# Side-chain swaps in a minibinder against a bacterial synthase

The target was a bacterial 3-deoxy-8-phosphooctulonate synthase.

Target sequence: MKPWRKTGAVINVKKPQFVSPGQMGNIVDKFKEGGNEKVILCDRGANFGYDNLVVDMLGFSIMKKVSGNSPVIFDVTHALQCRDPFGAASGGRRAQVAELARAGMAVGLAGLFIEAHPDPEHAKCDGPSALPLAKLEPFLKQMKAIDDLVKGFEELDTSK

Starting binder sequence: DDLFFDIDGGSIEYAEDEEDAEELLLEAYEFAKRRRNRFFVIVKLRDEDGKKILVIIQFSSDR

This is the structural model for those sequences.
């Protein structure tokens, strides 16, 4: 569509499941060379075996470091997707959204990306991992509480 | 119809179209860069017809 990217636009870059957090530095550099200086990095998990994703909790800070302090967000609901190894496991995976999100929040993040749906059991796509809309407010209260706690900590200098 | 939250320090903004979403994302980026104590959530939501709606919720820390 456009022959060039607009300068000053924000680009939200989702890390591919097969790319390491450190390799995202090269991807960010490519966008900066193209005039896109404002980059948000989004982690949605990495391949583990054939059917699963796992989240490298150390990857968030690595991506922040190699990108020159770009904001890093966590796509929690997509990180809980798996290739249909559990036909009726959608309810269990939704129950793990909050615990996985809390773990990521404890690292210290710029934000989250989540999918919510009024009736996830009857959603046309991404339903198995989507957060029920009625639970969004209590979910966000938990995330804000952890964010307030974590971002209030003094840095722990381990070099001495 | 609309989301309603009673979360201290939170604000909710809806993206009506692609240009709106770009503007909201820029605001979230600038908040994250300016203050360590800012946090935002991008919510992908679908209405009753399956149409995608993006919501950006921004929180300021109390501290």
């Amino acid at each position: 569509m456009k022959p060039w990217r607009k300068t000053g636009a924000v680009i939200n870059v989702k890390k591919p499941q097969f790319v390491s957090p450190g390799q995202m530095g090269n991807i960010v550099d490519k966008f900066k060379e193209g005039g896109n200086e404002k980059v948000i990095l989004c982690d949605r998990g990495a391949n583990f075996g054939y059917d699963n994703l796992v989240v490298d909790m150390l990857g968030f800070s690595i991506m922040k470091k190699v990108s020159g302090n770009s904001p890093v967000i966590f796509d929690v609901t997509h990180a809980l997707q798996c290739r249909d190894p559990f036909g009726a496991a959608s309810g269990g995976r939704r129950a793990q959204v909050a615990e996985l999100a809390r773990a990521g929040m404890a690292v210290g993040l710029a934000g989250l990306f989540i999918e919510a749906h009024p009736d996830p059991e009857h959603a046309k796509c991404d339903g198995p991992s989507a957060l029920p809309l009625a639970k969004l407010e209590p979910f966000l209260k938990q995330m804000k509480a952890i964010d307030d706690l974590v971002k209030g900590f003094e840095e722990l200098d381990t070099s001495k | 119809d609309d989301l309603f939250f009673d979360i201290d320090g939170g604000s909710i903004e809806y993206a009506e179209d692609e240009e709106d979403a770009e503007e909201l994302l820029l605001e979230a980026y600038e908040f994250a860069k300016r203050r360590r104590n800012r946090f935002f959530v991008i919510v992908k939501l679908r209405d009753e017809d399956g149409k995608k709606i993006l919501v950006i919720i921004q929180f300021s820390s109390d501290r």

All structures and outcomes here were computed, and none was measured.

## Design 1: D6S and L45S

The predicted call for D6S with L45S was no real change in binding, so the starting binder remained the template. Binder loop residue 6 lost its backbone hydrogen bond to target Glu137. On the binder's second strand, Ser45 hydrogen-bonded to the backbone of target Ala116, where leucine had packed. Gains and losses may have cancelled.

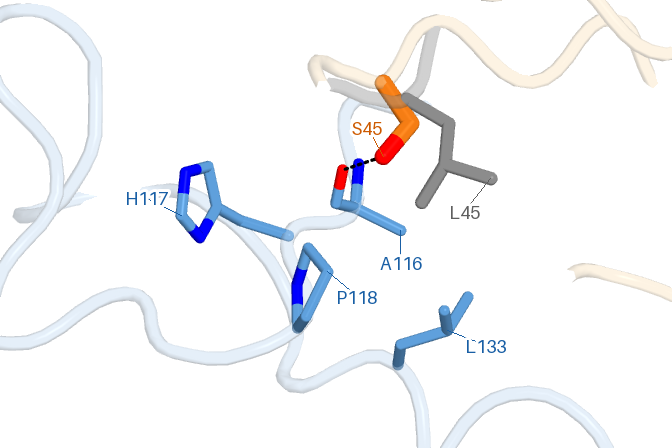
L45S beside target Ala116 and Leu133, with the old side chain gray, the new one orange and target residues blue. These views use one predicted model apiece and draw its polar contacts as dashes; some don't hold up in repeat predictions, and the text doesn't count them.

## Design 2: F39D and S61G

The predicted effect of F39D with S61G was weaker binding. Phe39, on the second strand, had rested against target Met105, Gly111, Leu112, Met143 and Asp147, whereas loop residue Ser61 only grazed target Asp148. The variant could not be placed reliably. A carboxylate probably suited this largely nonpolar patch poorly, especially beside Asp147, though neither swap was tested alone.

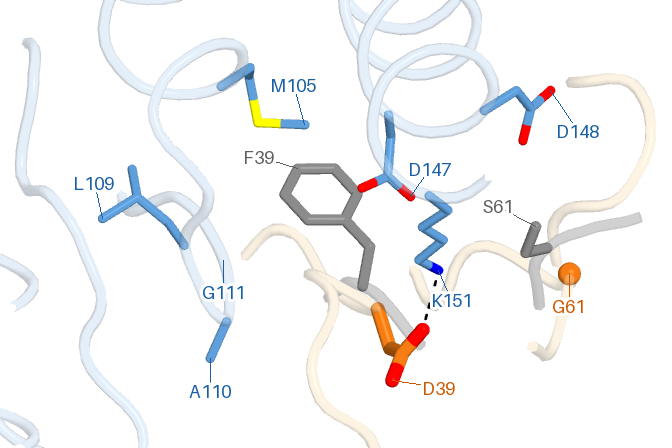
F39D and S61G near target Met105, Asp147 and Asp148.

## Design 3: Y29W and F39M

Here Y29W with F39M kept predicted binding steady. In the binder's helix, Trp29 retained tyrosine's packing on target Val10, Lys38, Ile40 and Pro71 and hydrogen-bonded to the Val39 backbone. Binder Met39 still reached target Met105, Met143 and Asp147, suggesting that a flexible hydrophobic chain could stand in for the ring. The template was unchanged.

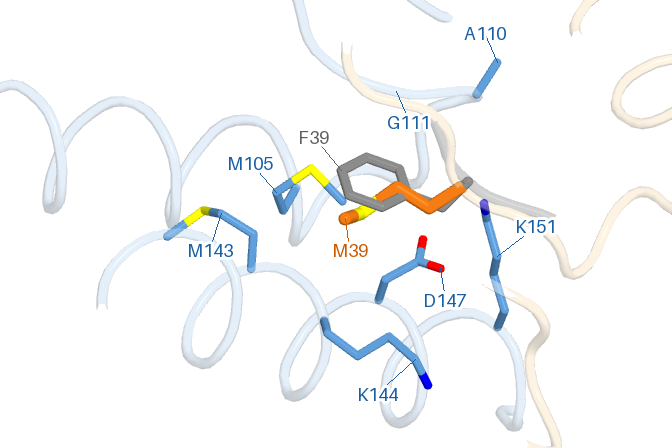
F39M among target Met105, Met143 and Asp147.

## Design 4: F39I and V41P

For the F39I and V41P variant, predicted affinity declined sharply, and no dependable binding mode emerged. Binder Val41 had packed on target Leu112, Ile114 and Leu140, midway along the stretch where the second strand paired with a target strand. Proline restricts the backbone and probably distorted that pairing, although Ile39 may have contributed.

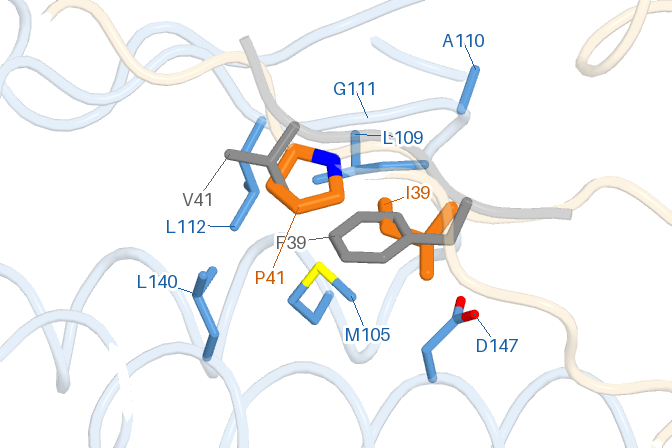
F39I and V41P near target Met105, Leu112 and Leu140.

## Design 5: L25P, R36I and S60D

The prediction for L25P, R36I and S60D together was reduced binding. Helix residue Leu25 had packed on target Val10 and Ile40, but proline only brushed Val10. Loop residue Ile36 lost arginine's hydrogen bond to the target Lys151 backbone, and Asp60, on the third strand, made no lasting contact. The binder shifted, perhaps because proline disturbed its helix, and its Phe5 left target Glu137 and Leu140.

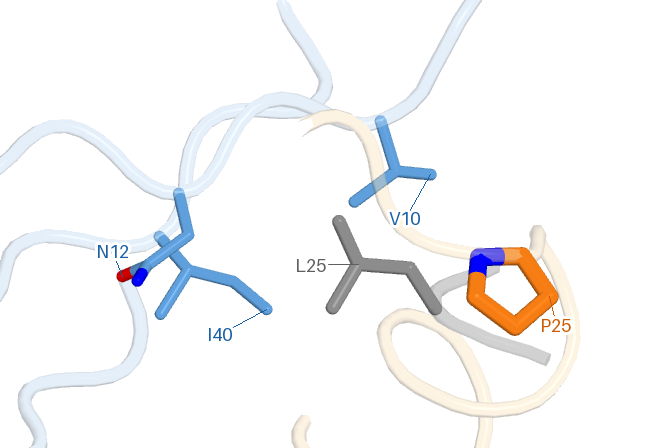
L25P beside target Val10, Asn12 and Ile40.

## Design 6: F39K and I42F

The expected effect of F39K with I42F was much weaker binding, with no trustworthy placement on the target. Binder Ile42 had formed backbone hydrogen bonds with target Leu112 and Ile114 while packing on Phe113. A bulky ring could have crowded this pairing, or Lys39 could have brought an unwelcome charge against the target's methionines.

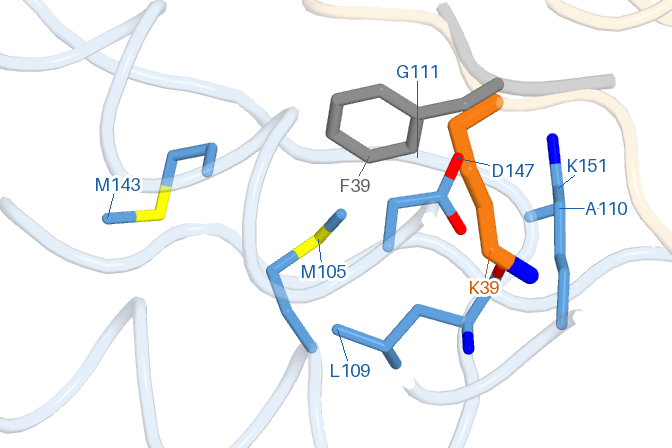
F39K near target Met105, Met143 and Asp147.

## Design 7: L25F and F39I

Here L25F with F39I lowered predicted binding. Binder Phe25 only skimmed target Val10, Asn12 and Ile40. Binder Ile39 touched target Met105, Ala110 and Asp147 but lost Gly111, Leu112 and Met143. Both replacements were hydrophobic yet packed less fully, suggesting that shape also mattered.

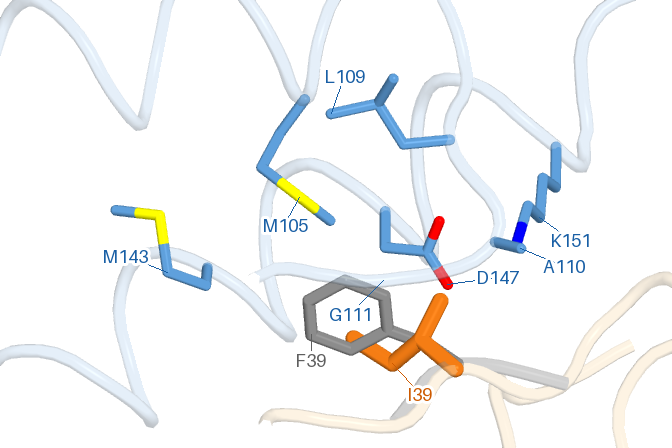
F39I beside target Met105, Ala110 and Asp147.

## Design 8: R38G and R46T

For the R38G and R46T variant, predicted affinity improved greatly, and this design became the template. Binder loop residue Gly38 kept the backbone hydrogen bond to target Lys151, which needed no side chain. On the second strand, Arg46 had hardly engaged the target, whereas Thr46 packed on His117 and bonded backbone to backbone with Ala116. Threonine favors strands and plausibly extended the pairing, but the credit belonged to both swaps jointly.

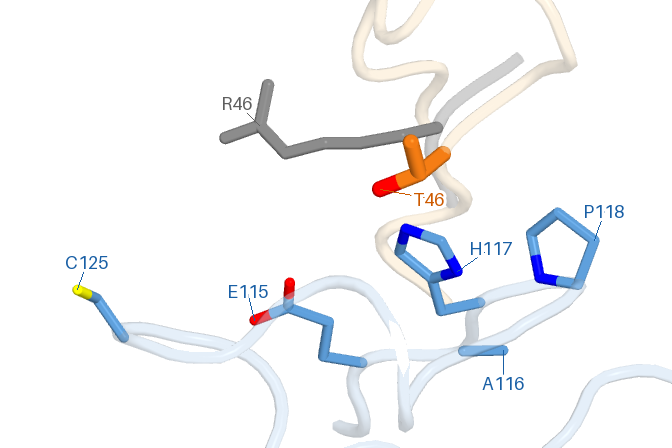
R46T beside target Ala116, His117 and Pro118.

## Design 9: V41K and V43F

The predicted call for V41K with V43F was greatly reduced binding, and the complex could not be modelled with confidence. Both binder valines had packed on target Ile114, with Val41 also meeting Leu112 and Leu140. This hydrophobic surface probably offered little compensation for a buried charge and little room for a ring.

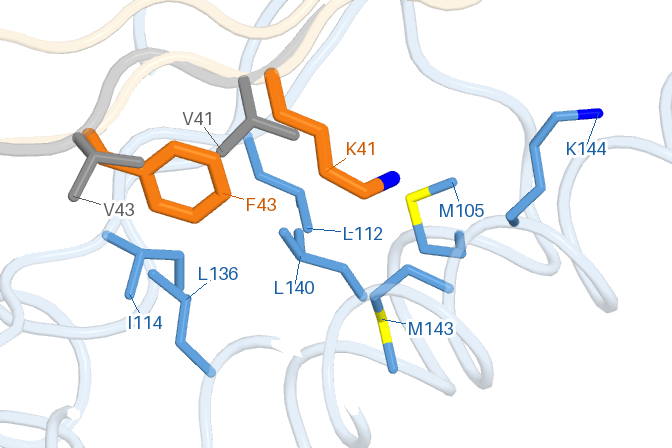
V41K and V43F facing target Leu112, Ile114 and Leu140.

## Design 10: N37D and F39L

The computed effect of N37D with F39L was that binding got weaker. Binder Leu39 kept target Met105 and Asp147 and gained Gly111, but lost Met143 and Lys144. Loop residue 37 remained peripheral, though its new negative charge lay near target Asp147. Shorter reach or repulsion could explain the decline.

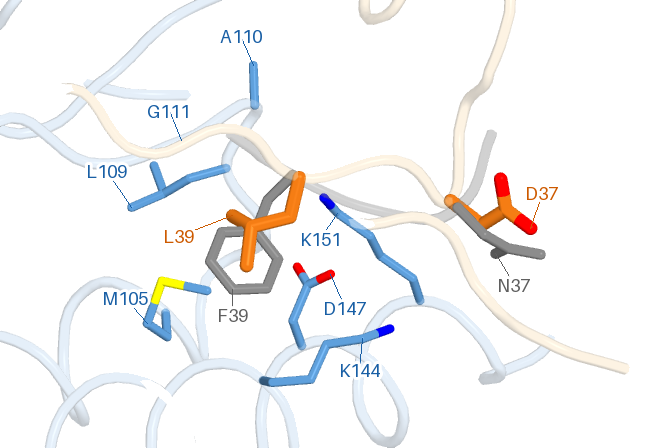
F39L and N37D near target Met105, Asp147 and Lys151.

## Design 11: N37A and K44D

Here N37A with K44D raised predicted binding, and both swaps entered the template. Binder Ala37, like asparagine, scarcely met target Lys151. On the second strand, Asp44 preserved lysine's packing on target Phe113 and Glu115 and its backbone bonds to Ile114 and Ala116. It also put a like charge near Glu115, so the contacts did not explain the gain.

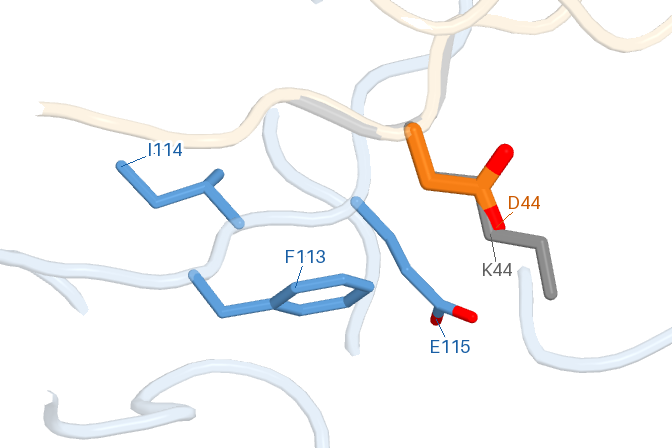
K44D beside target Phe113, Ile114 and Glu115.

## Design 12: G38Y and T46M

For the G38Y and T46M variant, predicted affinity held steady, and the template stayed. Binder residues 38 and 46 kept their backbone bonds to target Lys151 and Ala116, which may explain their tolerance of such different side chains. Met46 added packing on target Glu115, while binder Phe39 lost target Met143 and Lys144.

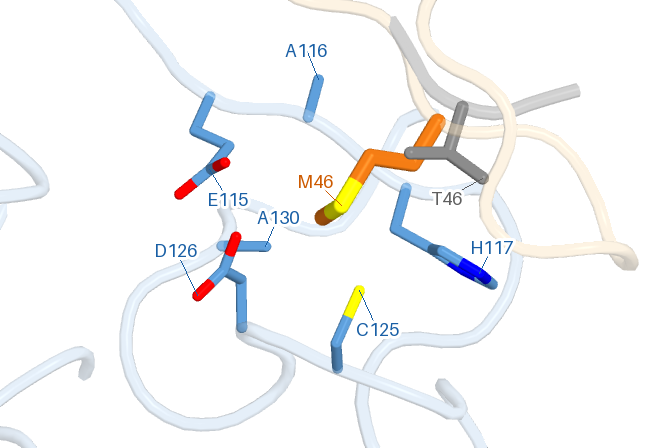
T46M near target Glu115, Ala116 and His117.

## Design 13: A32I, G38H and V41W

The predicted call for A32I, G38H and V41W was far weaker binding, without a credible docked arrangement. Helix residue Ala32 had sat against target Pro71, and Gly38 had bonded to target Lys151. Since binder position 38 had accepted tyrosine, crowding seemed likelier from Ile32, or from Trp41 against target Leu112, Ile114 and Leu140.

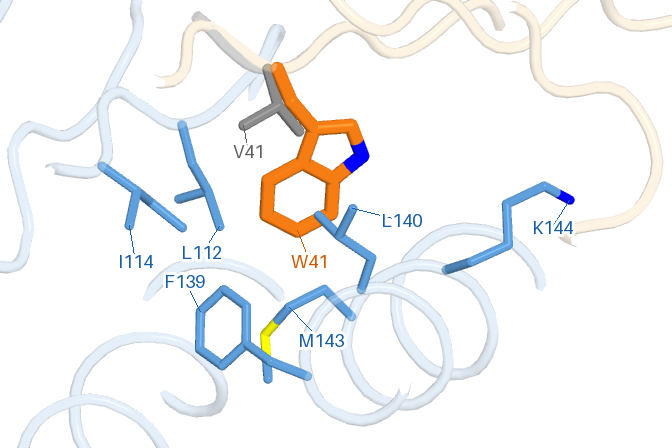
V41W facing target Leu112, Ile114 and Leu140.

## Design 14: D6N and E30R

The expected effect of D6N with E30R was binding neither stronger nor weaker, leaving the template in place. Binder Asn6 lost the backbone bond to target Glu137, and helix residue Arg30 gave up glutamate's salt bridge with target Lys38. Both links appeared dispensable, perhaps because water competes well for such polar groups.

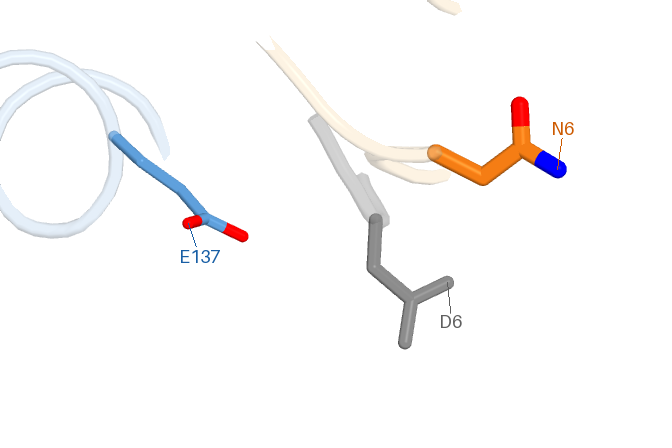
D6N near target Glu137.

## Design 15: E22Y and Y29I

Here E22Y with Y29I lowered modelled binding. In the binder's helix, Tyr22 traded a salt bridge with target Lys6 for packing on Ala9 and a hydrogen bond to the Gly8 backbone. Binder Ile29 gained target Ile11 but lost Val10 and Pro71, both of which tyrosine and tryptophan had reached. A broad ring probably spanned this surface better, although the lost salt bridge may also have counted.

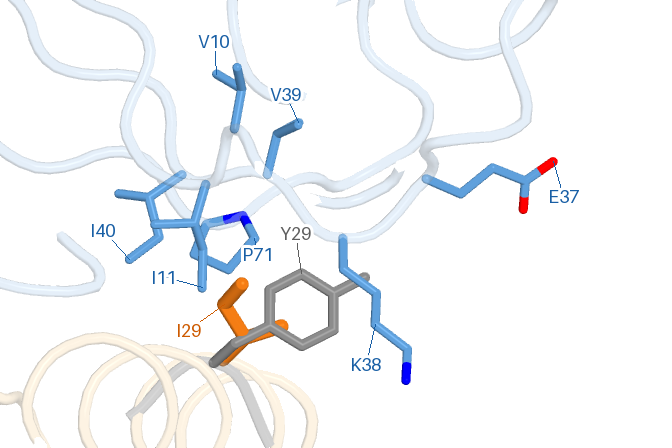
Y29I near target Val10, Ile11, Ile40 and Pro71.

## Design 16: T46I, D62S and R63N

For the T46I, D62S and R63N variant, predicted affinity improved, and all three swaps were kept. Binder Ile46 retained its contacts with target Ala116 and His117 and added packing on Glu115. In the binder's tail, Asp62 had formed a salt bridge with target Lys144 but sat near the like-charged Asp148, whereas Ser62 hydrogen-bonded to both. Asn63 bonded to the Asp148 backbone, where arginine had made only glancing contacts nearby. Relief of repulsion plausibly helped, though no swap was isolated.

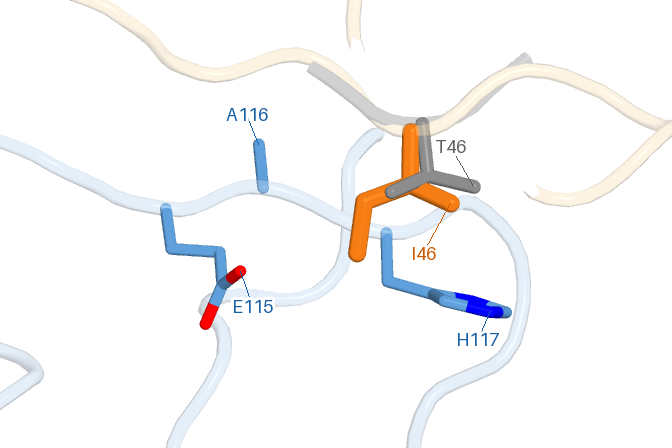
T46I beside target Glu115, Ala116 and His117.

## What the predictions favored for this target

Design 16 was the best overall, with a confidently modelled interface and far better predicted binding than the start. It carried N37A, R38G, K44D, R46I, D62S and R63N.

Final binder sequence: DDLFFDIDGGSIEYAEDEEDAEELLLEAYEFAKRRRAGFFVIVDLIDEDGKKILVIIQFSSSN

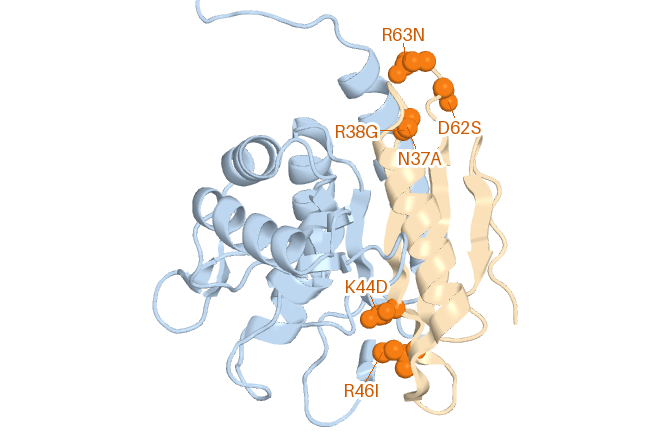
The final complex, with the target pale blue, the binder pale orange and side chains that differ from the start as orange spheres.

The predictions favored a binder strand whose residues 40, 42, 44 and 46 paired through their backbones with the target stretch from Ala110 to Ala116. Threonine, methionine and isoleucine all sustained that pairing at position 46. Between those bonds, the preferred side chains were phenylalanine, or possibly methionine, at 39 against target Met105 and Met143, and a compact valine at 41 against target Leu112 and Ile114.

On the flanks, the favored designs kept leucine at binder position 25 and an aromatic ring at 29 over target Val10, while binder Phe5, Ile7 and Phe59 covered target Leu140. Neutral hydrogen-bonding side chains at 62 and 63 appeared to suit target Asp148.

The models argued against charge, isoleucine or leucine at binder position 39, against proline, lysine or tryptophan at 41, and against proline in the helix. Added bulk at 42 or 43 was also suspect. Because every design combined swaps, each of these preferences remained an inference.